Mutations in a nanobody against a DUF3081 domain-containing protein

The target was a DUF3081 domain-containing protein from Neptuniibacter.

Target sequence: MYSEKELKVDLVKTLSVFNTVLDHGEKLSDGHYLYSGIQAKHDQDGYTLTLLDSQVTLNLFFHNKYQAQFERRSHFDEFLHKIERIYHKHH

Starting nanobody, numbered sequentially: EVQLVESGGGLVQAGGSLRLSCAASGSISNVLEIGWYRQAPGKQRVVVASILYGGFIYYSNSVKGRFTISRDNAKNTVYLQMNSLKPEDTAVYYCWLSDQYLNDYWGQGTQVTVSS

This is the structural model for those sequences.
């Protein structure tokens, strides 16, 4: 489990992509949205926003806090590259 | 640098309403988070309500259902509508934002006093 103490994530870009996945994604049977290899979900109040793929889970919270779960740093780097590609496609 | 100026504070009886405004000197469209903190006498400054980039809204449990945060990006202004006010809402209310580079900016604060 890694957090903002160990990681450097561009939160404005990442939140923009979260909304892109919700807006353009296919809603799956479990309620997640899927777009370009990234899934997104949120809890009922929107206090926890989740982006994930098969190897990485990124939870975003209010007040500049986040946590990521991954086994290898290369998995997280690949995940962030997907985030970057989605962001640039829509900006 | 962003400057924040609060207005709308004052004295109000319990059960009453006030609307706070915070004018920002620059665009608030791309800020990470913007909202309101408050500090009661002898206590820590605590979050009241905020808007996250993308439109998600946070309320502390003590104000949920009574307060409403909103913003007008064209006017670079954020608002706090405070209804059903209680004496325990008495505090200095601070406008606050965190920009996309994680720099924090604070207003000077506006006093809200709720009498019984």
């Amino acid at each position: 489990m890694y957090s903002e103490k160990e990681l450097k994530v561009d939160l404005v870009k990442t939140l923009s992509v979260f909304n892109t996945v919700l807006d353009h994604g296919e809603k799956l049977s479990d309620g997640h949205y899927l777009y370009s290899g990234i899934q997104a979900k949120h809890d009922q109040d929107g206090y926890t926003l989740t982006l994930l793929d098969s190897q990485v889970t990124l939870n975003l919270f209010f007040h500049n806090k986040y946590q990521a779960q991954f086994e290898r740093r290369s998995h997280f780097d690949e995940f962030l590259h997907k985030i970057e590609r989605i962001y640039h496609k829509h900006h | 640098e962003v400057q924040l100026v609060e207005s709308g504070g004052g004295l109000v009886q319990a059960g009453g309403s006030l609307r706070l405004s915070c004018a920002a000197s620059g665009s608030i469209s791309n800020v990470l988070e913007i909202g309101w903190y408050r500090q009661a006498p002898g206590k820590q400054r605590v979050v009241v309500a905020s808007i996250l980039y993308g439109g998600f809204i946070y309320y502390s449990n003590s104000v949920k259902g009574r307060f409403t945060i909103s913003r007008d990006n064209a006017k670079n202004t954020v608002y706090l509508q405070m209804n059903s006010l209680k004496p325990e809402d008495t505090a200095v209310y601070y406008c606050w934002l965190s920009d996309q580079y994680l720099n924090d900016y604070w207003g000077q604060g506006t006093q809200v006093t709720v009498s019984s």

All structures and binding effects here are model predictions, and experiments might show otherwise.

Trial 1. Y58Q made predicted binding far weaker than that of the starting design, which remained the current lead. The binder's Y58, in CDR2, had rested against target Y47, F62 and H63, and the variant could not be placed reliably. Glutamine probably could not replace a broad aromatic face among these rings.

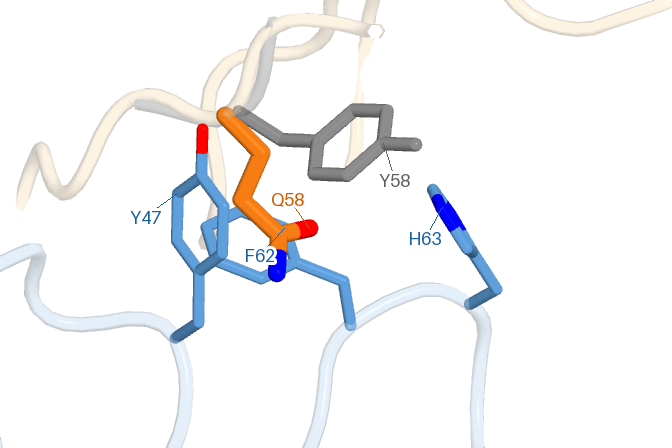
Y58Q overlaid on the earlier pose, with the old side chain gray, the new one orange and target Y47, F62 and H63 blue. Dashes in these pictures mark polar contacts in a single prediction; some don't hold up in repeat predictions, and the text doesn't count them.

Trial 2. With L32V, L52P and Y59S, predicted affinity decreased sharply. The binder's L32, in CDR1, had touched target L11 and V12, while its L52, in CDR2, met L15 and F62. No dependable pose emerged. Shorter side chains may have left this hydrophobic surface uncovered, although the three effects could not be separated.

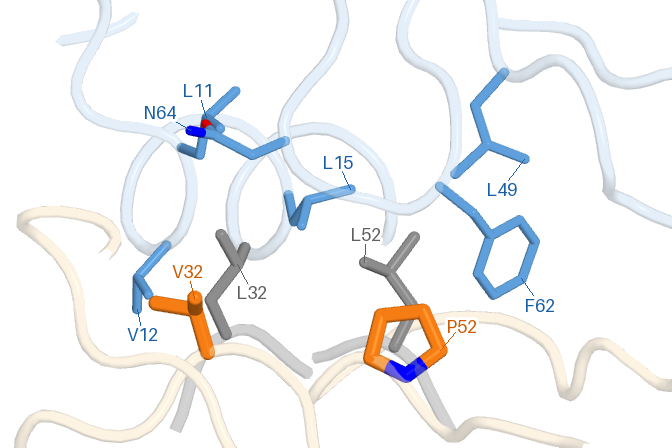
L32V and L52P overlaid near target L11, V12, L15 and F62.

Trial 3. L52I, F56L and Y58F together gave much weaker predicted binding. These conservative CDR2 changes left the binding mode uncertain. The binder's F56 had lain against target F18, H42, G46 and L49, so losing its ring was one possible cause, alongside altered branching at 52 and the missing hydroxyl at 58.

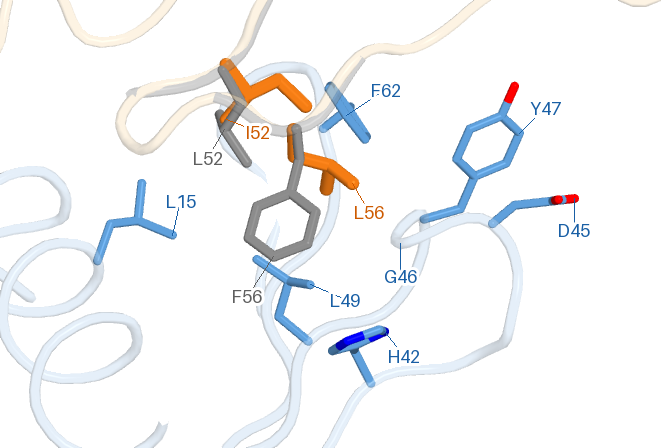
F56L and L52I overlaid near target L15, H42, L49 and F62.

Trial 4. Y59K caused a large decrease in predicted affinity. The binder's Y59 had hydrogen-bonded to target Y47 through its backbone, which lysine could also supply. That contact therefore did not explain why the variant lacked a reliable pose.

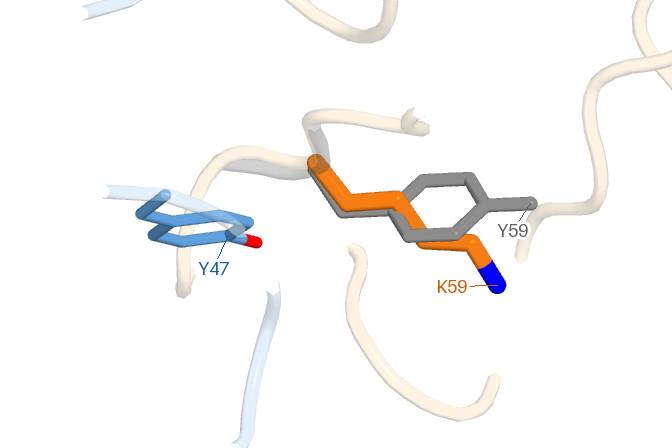
Y59K overlaid beside target Y47.

Trial 5. Predicted binding was far weaker with L52G, Y53L and Y59F. The binder's Y53 had covered target V12, L15 and S16, next to the surface met by its L52. The variant's placement was unresolved, but removing so much bulk plausibly cost CDR2 its fit against this helix.

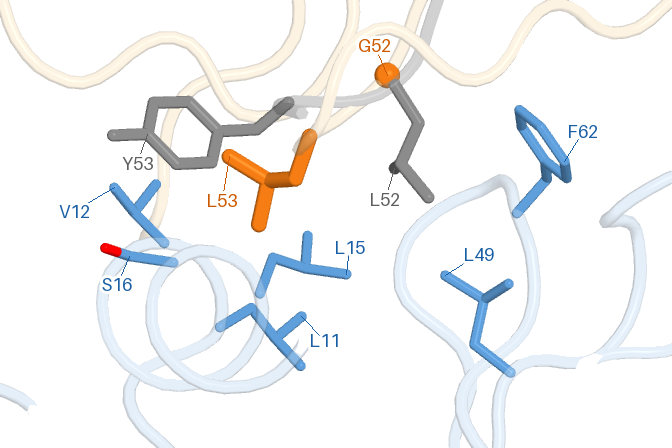
Y53L and L52G overlaid near target V12, L15, S16 and F62.

Trial 6. E33T lowered predicted affinity greatly. The binder's E33, in CDR1, had touched target F62 and hydrogen-bonded to both the side chain and backbone of H63. No convincing complex was found with threonine, which probably lacked the reach and charge for those bonds.

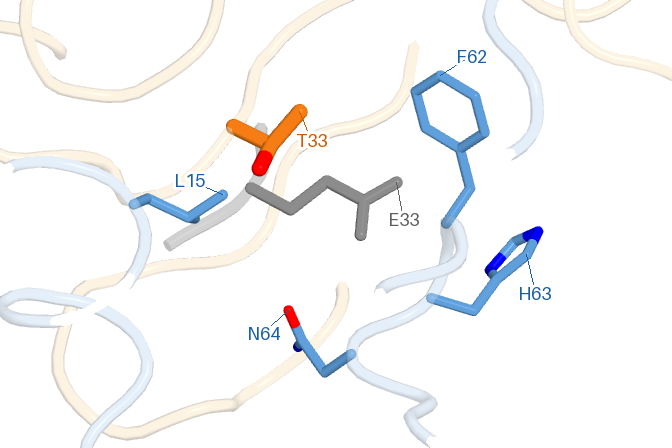
E33T near target F62, H63 and N64.

Trial 7. S50A, F56Y and L102I increased predicted affinity, and this variant became the current lead. The binder's A50 settled against target F62, which serine had only grazed, and its I102 kept the contact with N64. Its Y56 retained the aromatic packing while adding hydrogen bonds to the target's G46 backbone and, through its own backbone, to N19. Target H63 exchanged a side-chain bond with binder E33 for one with framework Y37. The added hydroxyl may have helped, but no mutation was tested alone.

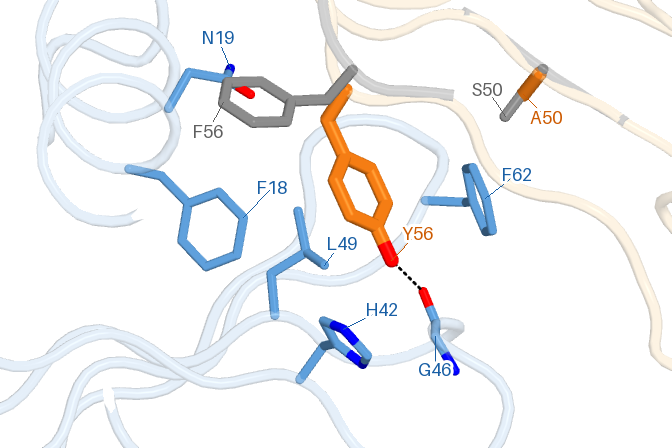
F56Y and S50A, with the old binder overlaid on the new pose, near target F18, N19, G46 and F62.

Trial 8. Combining L32R, Y56G and I102T made predicted binding much weaker. No trustworthy pose remained. Arginine brought charge to a position facing target L11 and V12, glycine removed the ring beside F18 and L49, and threonine reduced the bulk beside N64. Any of these could have contributed.

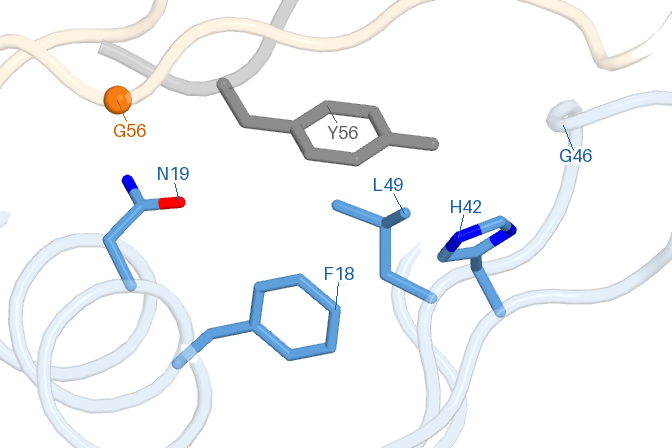
Y56G near target F18, N19, H42, G46 and L49.

Trial 9. Predicted affinity decreased steeply with E33Y, Y56S and D104R. The binder's E33 had bonded to the backbone of target H63 and N64, and its D104, in CDR3, to H63 itself. The variant could not be positioned with confidence. Losing both carboxylates around this loop, or the ring at 56, may have been responsible.

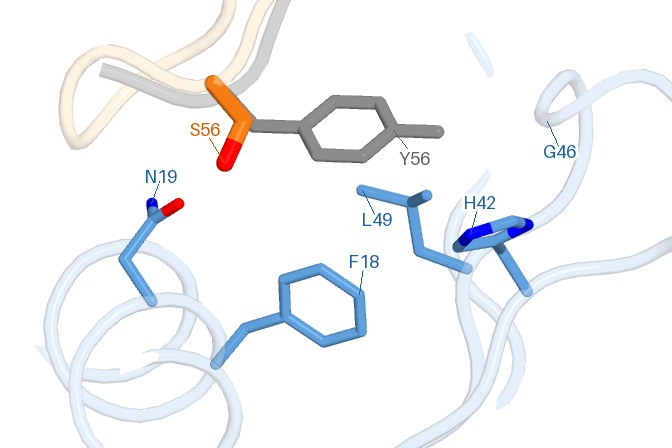
Y56S overlaid near target F18, G46 and L49.

Trial 10. D99L made predicted binding far stronger and was carried forward in the current lead. The binder's D99, in CDR3, had scarcely reached target N64, whereas L99 hydrogen-bonded to it through the backbone. Binder Q100 gained a bond to target D10, and binder L32 gained contacts with L15 and N64, although a few contacts elsewhere were lost. The leucine side chain had no evident partner, so the benefit was probably indirect, perhaps from reshaping CDR3 or removing a negative charge.

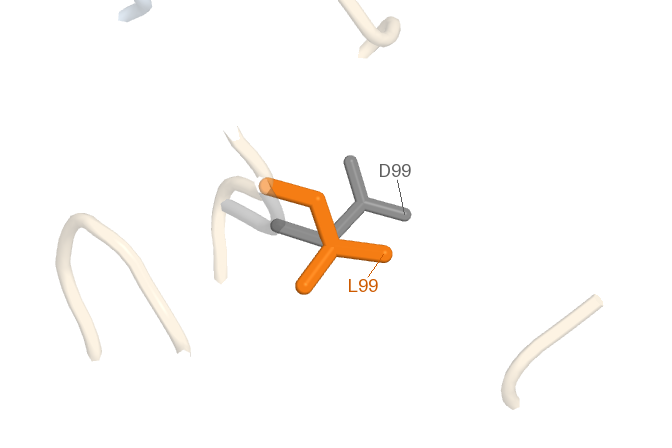
D99L, with no target residue close enough to be drawn.

Trial 11. L32I, A50K and D104N produced a large drop in predicted affinity. The resulting pose was unreliable. Isoleucine altered the shape facing target L11, L15 and N64, lysine put a long, charged side chain near F62, and asparagine neutralized a partner of H63. Their separate costs were unknown.

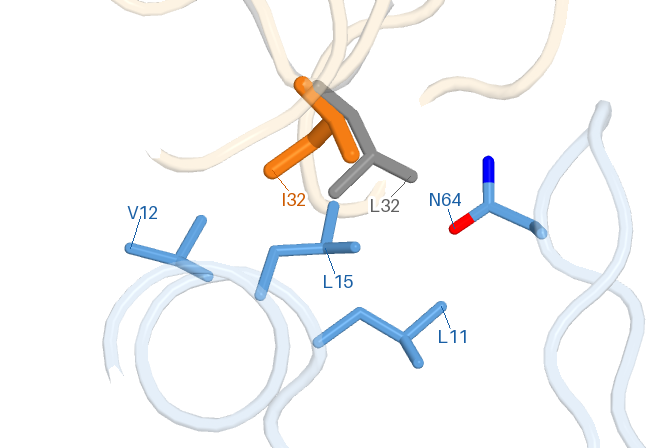
L32I overlaid near target L11, V12, L15 and N64.

Trial 12. With L32R, Y53F and Y58G, predicted binding was again far weaker. No well-defined complex emerged. Glycine removed the binder ring that had spanned target D45, G46, Y47 and F62, and arginine faced the hydrophobic L11 and L15. Both seemed likelier causes than the hydroxyl lost near target V12.

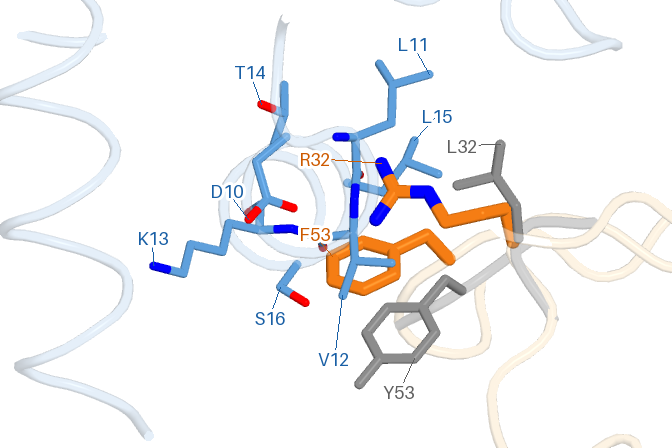
L32R and Y53F overlaid near target L11, V12 and L15.

Trial 13. E33D, Y56L and Q100V decreased predicted affinity greatly. The binder's shorter D33 still touched target F62 but lost the bond to the H63 backbone. Its L56 kept L49 but lost F18 and G46. Its V100 touched only V12, where glutamine had hydrogen-bonded to D10 and the backbone of L11 and V12. A few new CDR2 contacts evidently did not compensate.

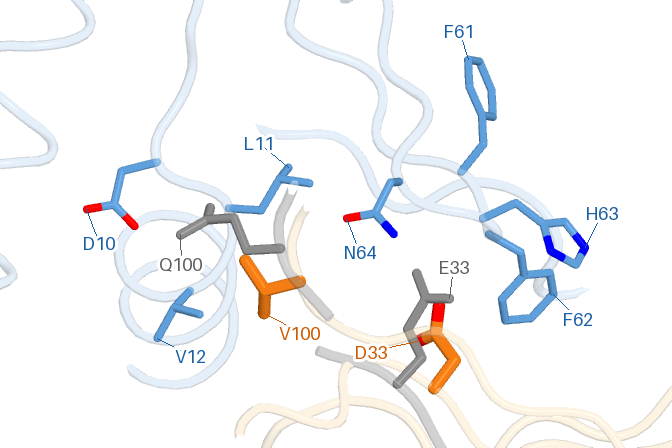
Q100V and E33D near target D10, L11, V12, F62 and H63.

Trial 14. Y53D weakened predicted binding. The binder's tyrosine had leaned on target V12, whereas aspartate only skimmed V12, L15 and N19. A short, charged side chain was probably a poor cover for this largely nonpolar helix face.

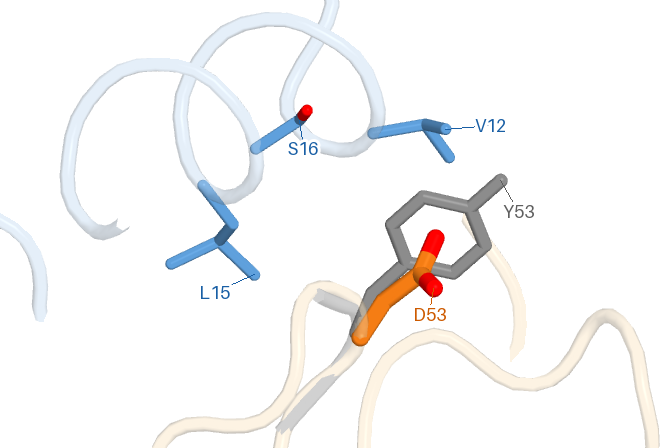
Y53D near target V12, L15 and S16.

Trial 15. S98I led to much weaker predicted binding. Isoleucine in the binder's CDR3 pressed against target H63, which serine had hardly touched. However, the hydrogen bonds from binder W96 to H63 and from the binder's Y101 backbone to N64 disappeared. The extra bulk apparently disturbed its neighbors, outweighing the contact gained.

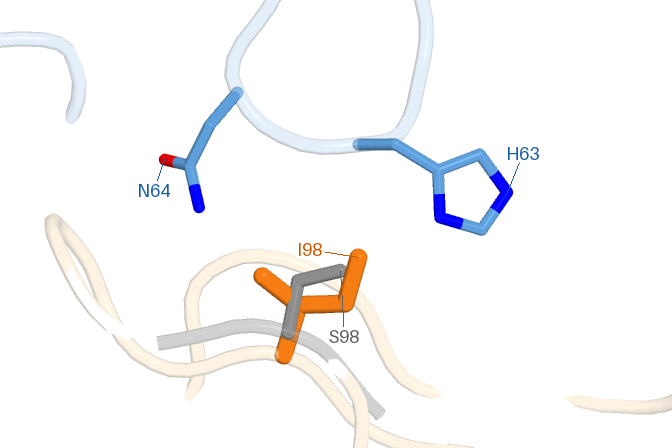
S98I beside target H63 and N64.

Trial 16. Q100V alone sharply decreased predicted affinity. Valine merely brushed target V12 and N64, the glutamine's bonds to D10, L11 and V12 were gone, and binder Y101 lost contact with target K8. This suggested that the long side chain and its amide anchored CDR3, and that their removal could account for much of the loss in trial 13.

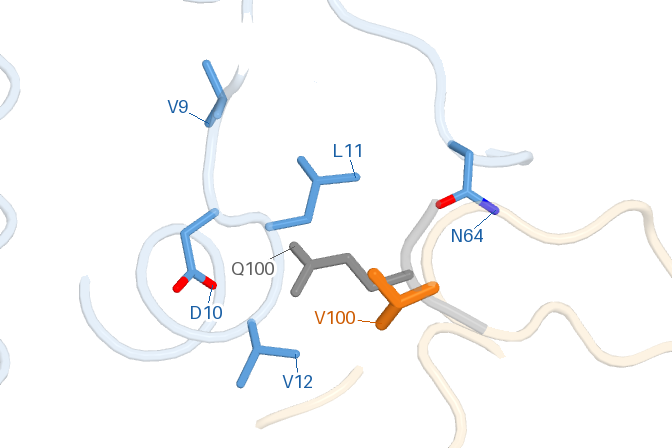
Q100V near target D10, L11, V12 and N64.

Trial 17. Predicted binding was far weaker with E33S, Y56L and Y101N. The binder's S33 lost the bond to the target's H63 backbone, and its L56 again lost F18 and G46. In CDR3, N101 kept the backbone bond to target N64 but gave up the tyrosine's contact with K8 and bond to the V9 backbone. All three replacements seemed too short.

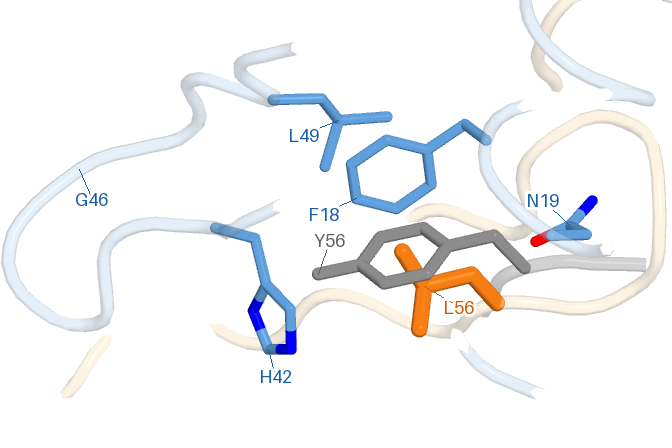
Y56L near target F18, G46 and L49.

Trial 18. L32Q, E33Q and G55H brought a large decrease in predicted affinity. The variant had no credible pose. Glutamine added polarity beside target L11 and L15 and removed the charge near H63, while histidine added bulk to the CDR2 turn near target N19. No single cause could be identified.

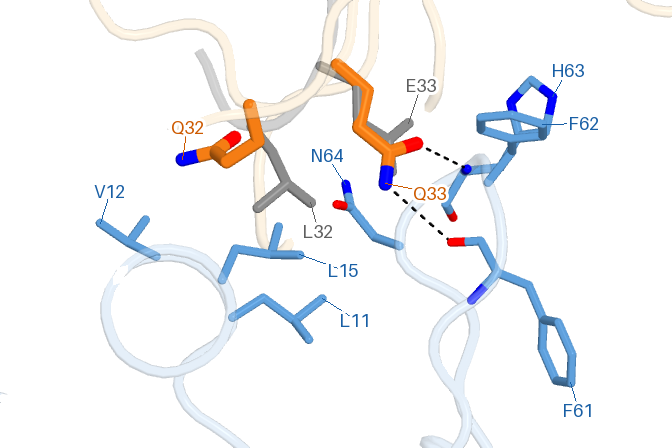
E33Q and L32Q near target L11, L15, F62 and H63.

The best design was that of trial 10, carrying S50A, F56Y, D99L and L102I. Its interface was modelled with confidence, and its predicted binding was far stronger than at the start.

Final sequence: EVQLVESGGGLVQAGGSLRLSCAASGSISNVLEIGWYRQAPGKQRVVVAAILYGGYIYYSNSVKGRFTISRDNAKNTVYLQMNSLKPEDTAVYYCWLSLQYINDYWGQGTQVTVSS

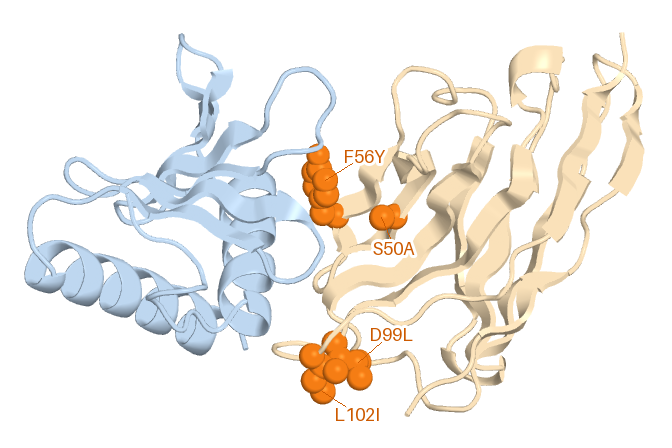
The final complex, with the target pale blue, the binder pale orange and the changed side chains as orange spheres.

The predictions favored a binder that covered the target's hydrophobic surface and hydrogen-bonded to the neighboring loops. Cover came from leucines at binder positions 32 and 52, against target L11, L15 and F62, and from aromatic rings at 53, 56 and 58, against V12, F18, L49 and Y47. The evidence for 32, 52 and 56 came only from combined mutations.

The favored polar contacts needed reach. Binder E33, Y37, W96 and D104 surrounded target H63, while binder Q100 and Y101 held the stretch from K8 to V12. The CDR3 backbone bonded to target N64, and leucine was preferred to aspartate at binder position 99. The predictions argued against shortening binder E33 or Q100, replacing the CDR2 rings with smaller polar groups, adding bulk at S98, or putting lysine at 59.